User: What surface does this minibinder cover on its target, a DUF2384 domain-containing protein from Planctomycetota?

Target: MLAPRKKTAAKSASRQHAAAKPGVKDEASGKLPTLPAESVEVLTIRQALGVNRKTFSRLSGYSERAVAAWESGKPLSDSSRQRMMELQRLERALSSVMQAEFISQWLQTPNDGFGGLKPVEVIERGEIDRIWRMVYLLESGVAG

Starting binder: MTPEEQRELFEKVKRLIEKVVEYARSPEEAERHYKAVIGLHQVQLSEEAKRQLKEYFERLMREAAQ

Co-folded model of the target and the binder:
Amino acid sequence: MLAPRKKTAAKSASRQHAAAKPGVKDEASGKLPTLPAESVEVLTIRQALGVNRKTFSRLSGYSERAVAAWESGKPLSDSSRQRMMELQRLERALSSVMQAEFISQWLQTPNDGFGGLKPVEVIERGEIDRIWRMVYLLESGVAG
Amino acid sequence: MTPEEQRELFEKVKRLIEKVVEYARSPEEAERHYKAVIGLHQVQLSEEAKRQLKEYFERLMREAAQ
């Protein structure tokens, strides 16, 4: 029984049939793939939002352990991918109406427009449409 | 932020406030969205800028009520 799966049917498995991990030969640097594109996307989204894993867990609705696993290379499921895409769209939309380096502070600062809630709390409560409405008003305005 | 960046932000926020007043369905909605706009930029705006923007919002609201 071979732990690594053969990638190419035509290629004899004679060289890659070791019970080792998947072939890292597929990387230019000769190392194992460290992260699939989807896990890099999760870390990139969290870094762009500027939040730690605890806060990202609150925004996404997934545990900190799940977030850490995705950032370390675990593939996303279809539903978790859709949530990550939503958070990525949120980050991009906020960047269109404010300087990106202020997004993290904004998410974590009580906001009178949300009755004193932090925007992260608005999202955690399932009320992200309030934020989308704000962005829509701001984007429909203009040259900034 | 540089003084030029602060001026650009101030003008950007003024335009956003204009849109809030233009699109709001009620004064209550306008006030909520105005507060959200100020909250979006609160860490970049000085207290003087926020005071001036509040006066601007209030003037636009009075003009819209004519």

Reply: It covers a largely hydrophobic patch of helices and loops, including target Val97, Met98, Phe102, Trp106, Met134, Leu137 and Leu138, mainly through its second helix. All structures and binding effects here come from computed models, not measurements. Each variant is compared with the parent sequence, the best design so far.

User: The substitution p.Val37Trp would impair recognition of the target. True?

Reply: True, recognition is predicted to suffer. Binder Val37, in helix 2, rests against target Leu138. With tryptophan no reliable pose emerges, perhaps because the large ring lacks room.

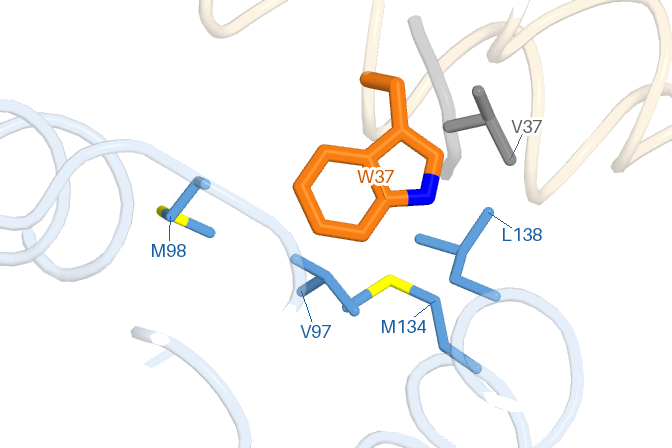
Binder p.Val37Trp near target Val97, Met98, Met134 and Leu138, with the old side chain gray, the new orange and target residues blue. Throughout, dashed lines are the polar contacts of just the one model drawn; the text goes by what most predictions agree on, which may be fewer bonds.

User: Say whether p.Lys19Tyr with p.Val43Met raises binding.

Reply: It doesn't; predicted binding falls. In the parent sequence, Lys19 in helix 1 meets target Val142, and Val43 in helix 2 meets target Phe102 and Gln105. The variant has no dependable placement, and either substitution could be responsible.

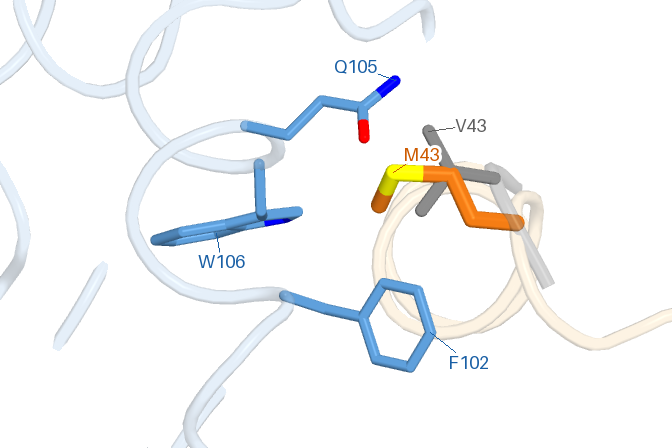
Binder p.Val43Met near target Phe102, Gln105 and Trp106.

User: Does p.His33Trp push affinity up or down?

Reply: Neither direction, the models suggest. Binder His33, in helix 2, touches target Leu137. Tryptophan keeps that contact and reaches target Val142, without evident benefit.

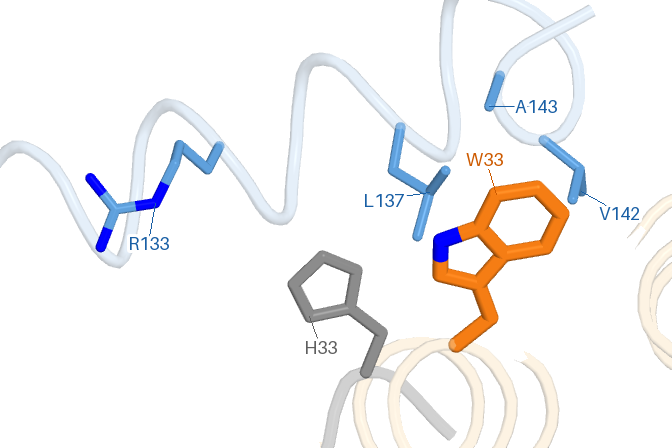
Binder p.His33Trp near target Arg133, Leu137, Val142 and Ala143.

User: Give me a call on p.Ala36Asn with p.Gly39Val: keep, cut, or indifferent?

Reply: Cut; predicted binding worsens sharply. In helix 2, binder Ala36 sits against target Met134, while Gly39 grazes target Trp106 and Asn111. Enlarging both leaves no credible pose. Crowding is plausible, though their effects cannot be separated.

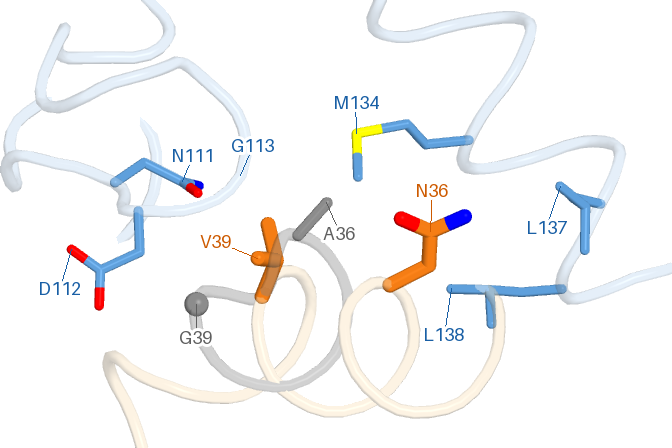
Binder p.Ala36Asn and p.Gly39Val near target Asn111, Asp112, Gly113, Met134, Leu137 and Leu138.

User: Should the variant with p.Tyr23Glu and p.Leu40Gln bind worse than the parent sequence?

Reply: Yes, it is expected to bind far worse, and its placement is uncertain. Binder Tyr23, in helix 1, has no consistent target contact, but Leu40, in helix 2, nestles among target Val97, Met98, Trp106 and Leu138. Polar glutamine may suit that greasy patch poorly, though Glu23 could contribute.

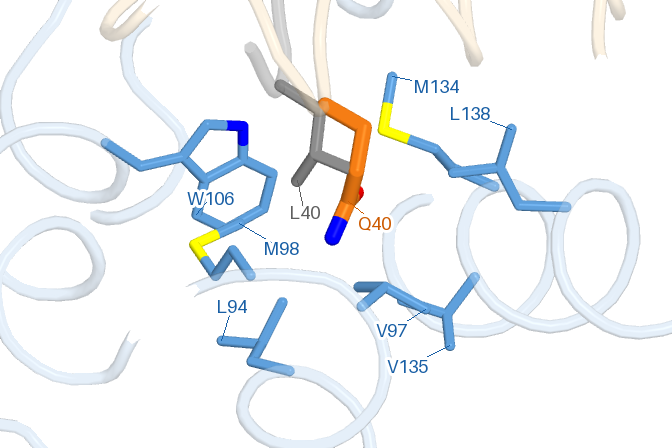
Binder p.Leu40Gln near target Leu94, Val97, Met98, Trp106, Met134, Val135 and Leu138.

User: Suppose we introduce p.Leu16Asp and p.Tyr56Leu. What happens to binding?

Reply: Predicted binding increases greatly, making this the parent sequence. Binder position 16, in helix 1, touches target Leu138 before and after; position 56, in helix 3, has no steady contact either way. Binder Lys19 now meets Leu138 and hydrogen-bonds to its backbone, and binder Glu29 forms a salt bridge with target Arg133, while Leu40 loses target Val97. These indirect gains may explain the result, but neither substitution earns individual credit.

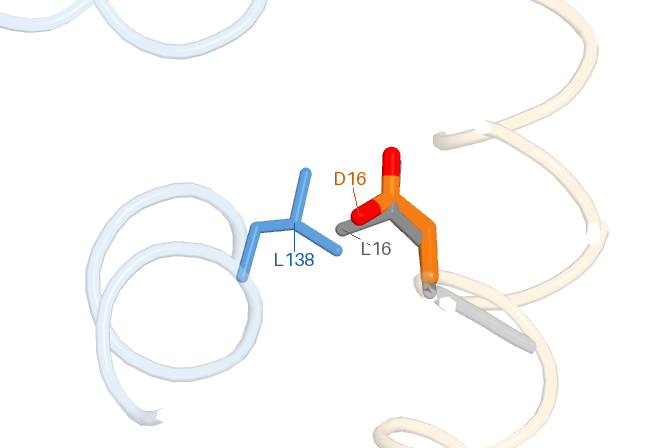
Binder p.Leu16Asp beside target Leu138.

User: p.Ala36Ser would impair recognition. True?

Reply: True, according to the prediction. Serine meets target Met134 just as alanine does, but its hydroxyl may be unwelcome against that nonpolar side chain.

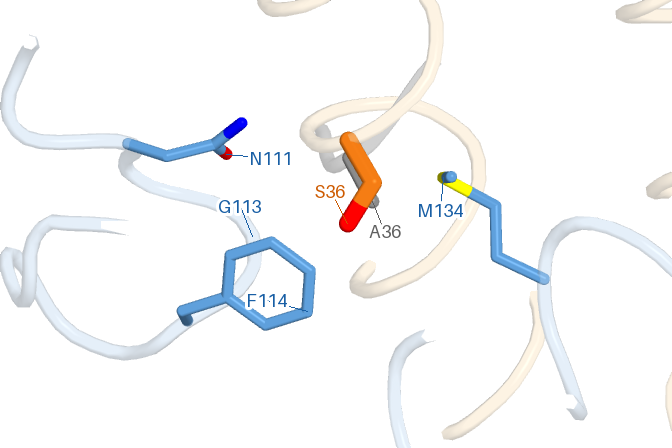
Binder p.Ala36Ser near target Asn111, Gly113, Phe114 and Met134.

User: Say whether p.Ala36Thr raises binding.

Reply: It doesn't; modelled binding drops, although threonine keeps target Met134 and adds Phe114. Every replacement tried here is larger and more polar than alanine, suggesting a snug, nonpolar site.

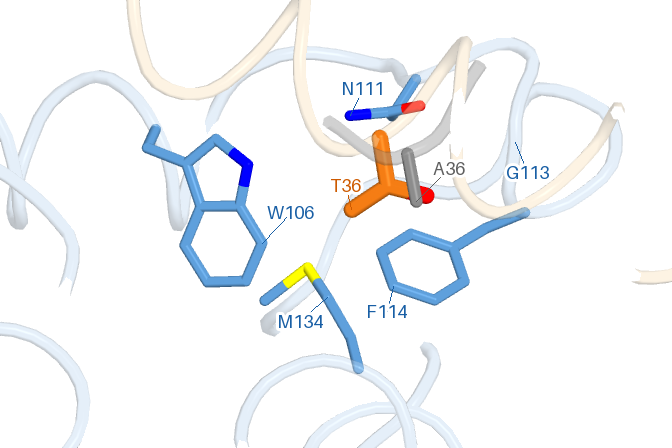
Binder p.Ala36Thr near target Trp106, Asn111, Gly113, Phe114 and Met134.

User: Which way does p.Leu40Lys push affinity?

Reply: Far down, in the prediction. Binder Leu40 lies against target Met98, Trp106 and Met134. Lysine instead touches target Leu138 and hydrogen-bonds to the Val97 backbone. The binder shifts, gaining backbone hydrogen bonds through Gly39 but losing those from Lys12 to target Val97 and Lys19 to Leu138. The charge probably fits leucine's hydrophobic seat badly.

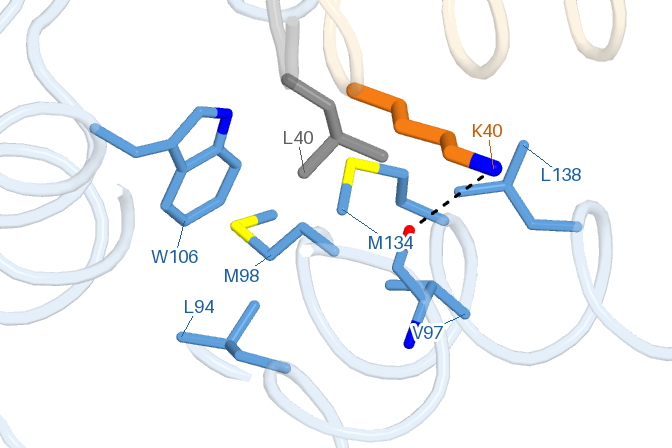
Binder p.Leu40Lys near target Leu94, Val97, Met98, Trp106, Met134 and Leu138.

User: Keep, cut, or indifferent on p.Leu40Arg?

Reply: Cut; computed binding is much weaker. Arginine trades leucine's contacts for target Leu138 and hydrogen bonds to the Val97 and Gly144 backbones. The binder again shifts and loses the same Lys12 and Lys19 bonds. The new contacts apparently cannot compensate.

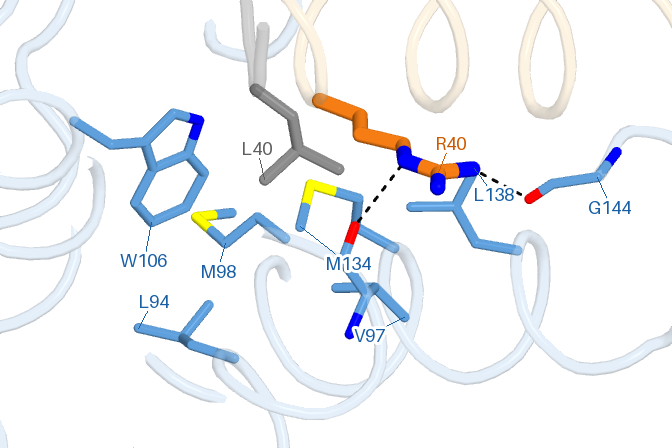
Binder p.Leu40Arg near target Leu94, Val97, Met98, Trp106, Met134, Leu138 and Gly144.

User: Should the p.Gln44Ser variant bind worse than the parent sequence?

Reply: Yes, far worse by prediction. Binder Gln44, in helix 2, hydrogen-bonds to target Gln99 and leans on Phe102. Serine loses the bond and only brushes the ring, presumably because it is too short.

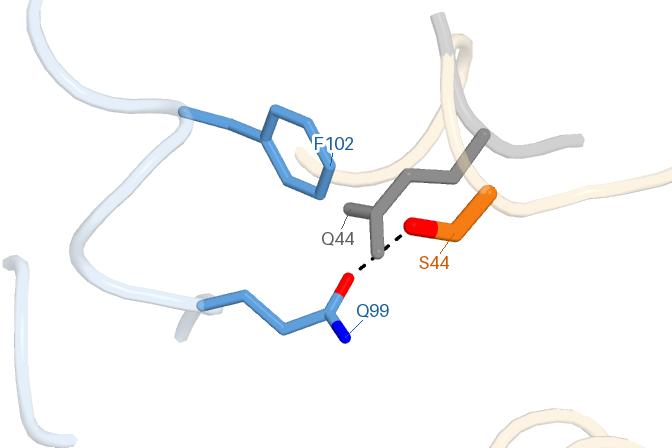
Binder p.Gln44Ser near target Gln99 and Phe102.

User: What happens to binding with p.Glu29Asp?

Reply: It is predicted to increase, so this becomes the parent sequence. Both acids, in binder helix 2, form a salt bridge with target Arg133. Binder Val20 also gains contact with target Leu137, so the shorter side chain may draw the surfaces closer.

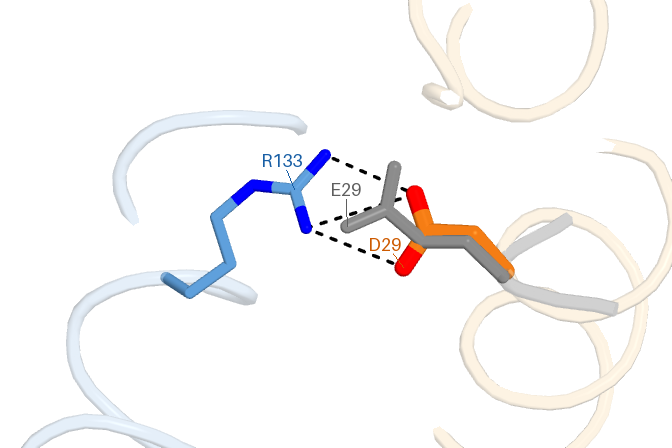
Binder p.Glu29Asp beside target Arg133.

User: p.Leu40Asp would impair recognition. True?

Reply: Not true; predicted recognition stays steady and the parent sequence stands. However, the binder adopts a different pose. Leucine's contacts with target Met98, Trp106 and Met134 vanish, and aspartate merely skims target Gln82, so this does not show that the hydrophobic patch accepts a charge.

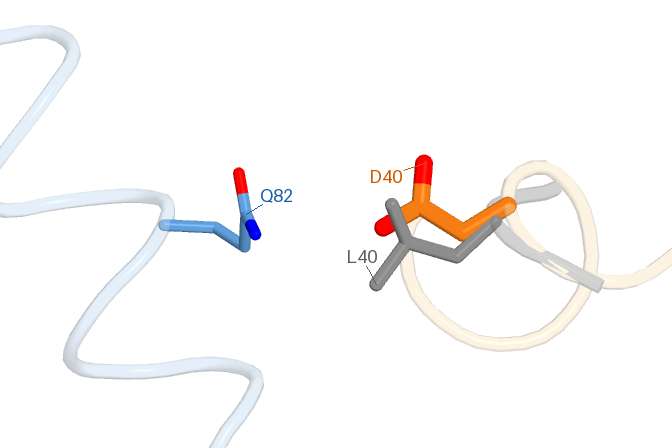
Binder p.Leu40Asp near target Gln82, with the old binder laid onto the new pose.

User: Say whether p.His33Lys raises binding.

Reply: It does in the models, and this becomes the parent sequence. Binder His33 touches target Arg133, Met134 and Leu137; lysine keeps only Leu137. The pose shifts: binder Met1 meets target Phe102, Glu5 hydrogen-bonds to target Gln99, and the Gly39 backbone bonds to target Trp106. Binder Lys12 and Lys19 lose their backbone bonds to the target. The benefit may come from this reseating more than from lysine's own contact.

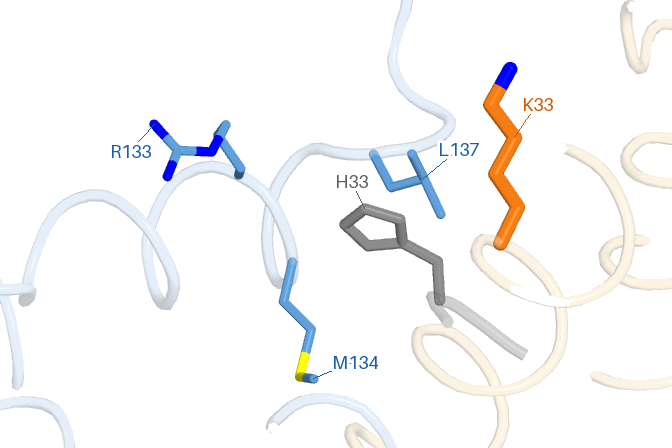
Binder p.His33Lys near target Arg133, Met134 and Leu137.

User: Does p.Gln42His move affinity up or down?

Reply: Neither; predicted affinity holds. Binder Gln42, in helix 2, hydrogen-bonds to the backbone of target Pro110. Histidine instead rests on target Thr109 and Asn111, while binder Lys35 loses target Asp112. The exchange seems even.

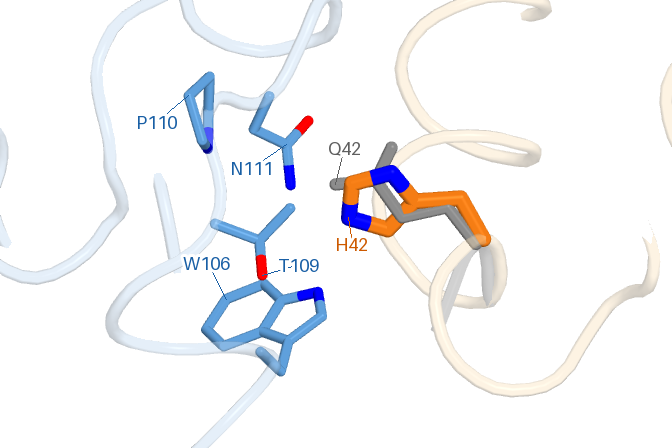
Binder p.Gln42His near target Trp106, Thr109, Pro110 and Asn111.

User: What is your call on p.Glu5Asn: keep, cut, or indifferent?

Reply: Indifferent; modelled binding is flat. Binder Glu5, in helix 1, hydrogen-bonds to target Gln99, which the shorter asparagine hardly reaches. That bond appears dispensable.

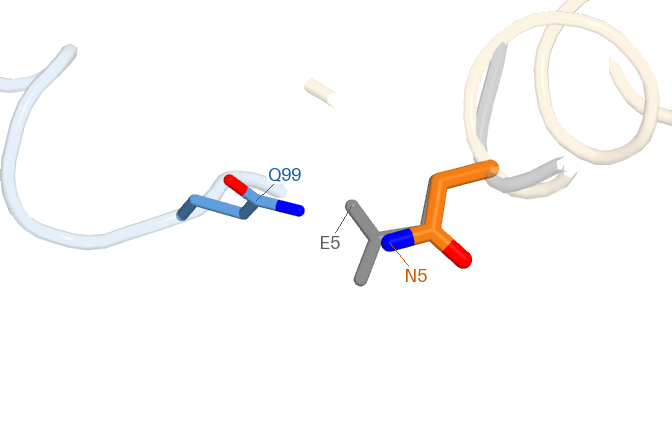
Binder p.Glu5Asn beside target Gln99.

User: Should the p.Lys35Gln variant bind worse than the parent sequence?

Reply: No, it is expected to bind about the same. Both side chains, in binder helix 2, lie against target Asp112, suggesting the positive charge adds little.

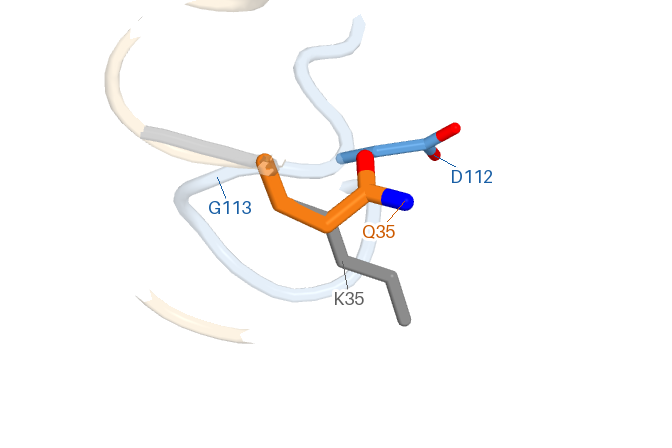
Binder p.Lys35Gln near target Asp112 and Gly113.

User: If we introduce p.Met1His with p.Leu40Glu, what happens to binding?

Reply: Predicted binding decreases steeply, with no trustworthy pose. Binder Met1, in the terminal loop, touches target Phe102. Leu40 now contacts target Val97, Met134 and Val135, and its backbone bonds to Trp106. Placing a charge there is a likely cost, but His1 may share the blame.

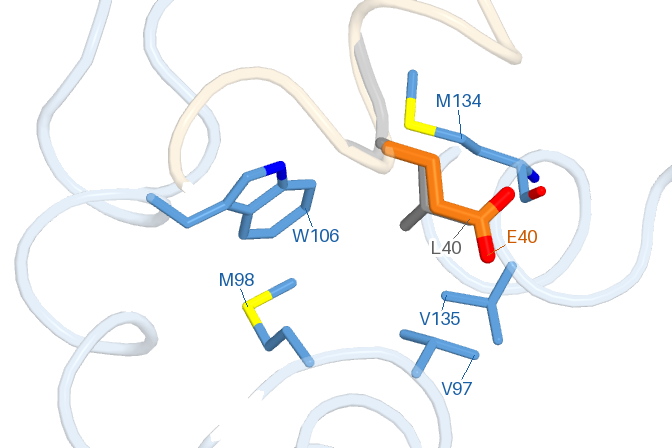
Binder p.Leu40Glu near target Val97, Met98, Trp106, Met134 and Val135, with the variant laid onto the earlier design's pose.

User: p.Gln42Asn would impair recognition. True?

Reply: Not true; computed recognition stays steady. Asparagine loses the bond to target Pro110 and only grazes that residue, Trp106, Thr109 and Asn111, while binder Lys35 loses target Asp112. Neither lost contact seems essential.

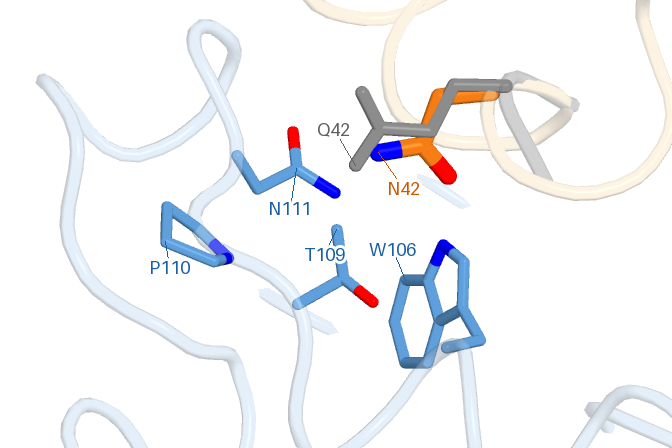
Binder p.Gln42Asn near target Trp106, Thr109, Pro110 and Asn111.

User: Which design is best overall, and what does this target want?

Reply: The best carries p.Leu16Asp, p.Glu29Asp, p.His33Lys and p.Tyr56Leu. Its modelled interface is confident, and it is predicted to bind far better than the starting binder.

Final binder: MTPEEQRELFEKVKRDIEKVVEYARSPEDAERKYKAVIGLHQVQLSEEAKRQLKELFERLMREAAQ

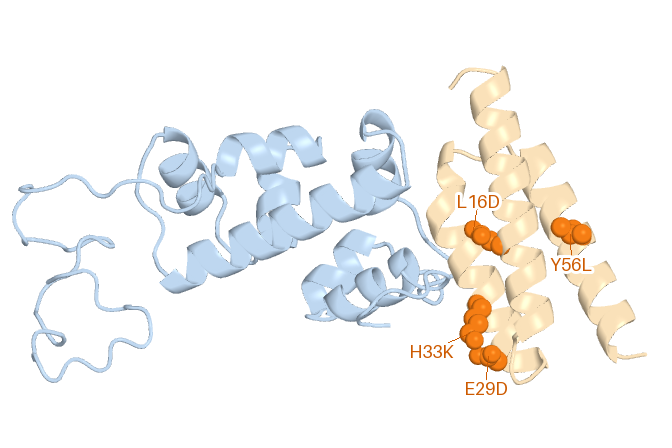
The final complex, with the target pale blue, the binder pale orange and side chains that differ from the start as orange spheres.

The predictions favor an interface carried by binder helix 2: nonpolar leucine at 40 against target Val97, Met134 and Val135, small alanine at 36 against target Met134, and a long polar glutamine at 44 reaching target Met98, Gln99 and Phe102. Binder Gly39, whose backbone bonds to target Trp106 and Asn111, and Val43, against target Phe102, also seem worth retaining, though each is altered only in a pair.

Around that core, the models prefer lysine at binder position 33, Asp16 together with Leu56, and aspartate at 29, although its salt bridge is not among the final contacts. Binder positions 5, 35 and 42 tolerate the polar replacements tried.

The predictions argue against tryptophan at 37, larger polar residues at 36, shortening 44 to serine, and polar or charged residues at 40, where every such variant either weakens modelled binding or docks differently.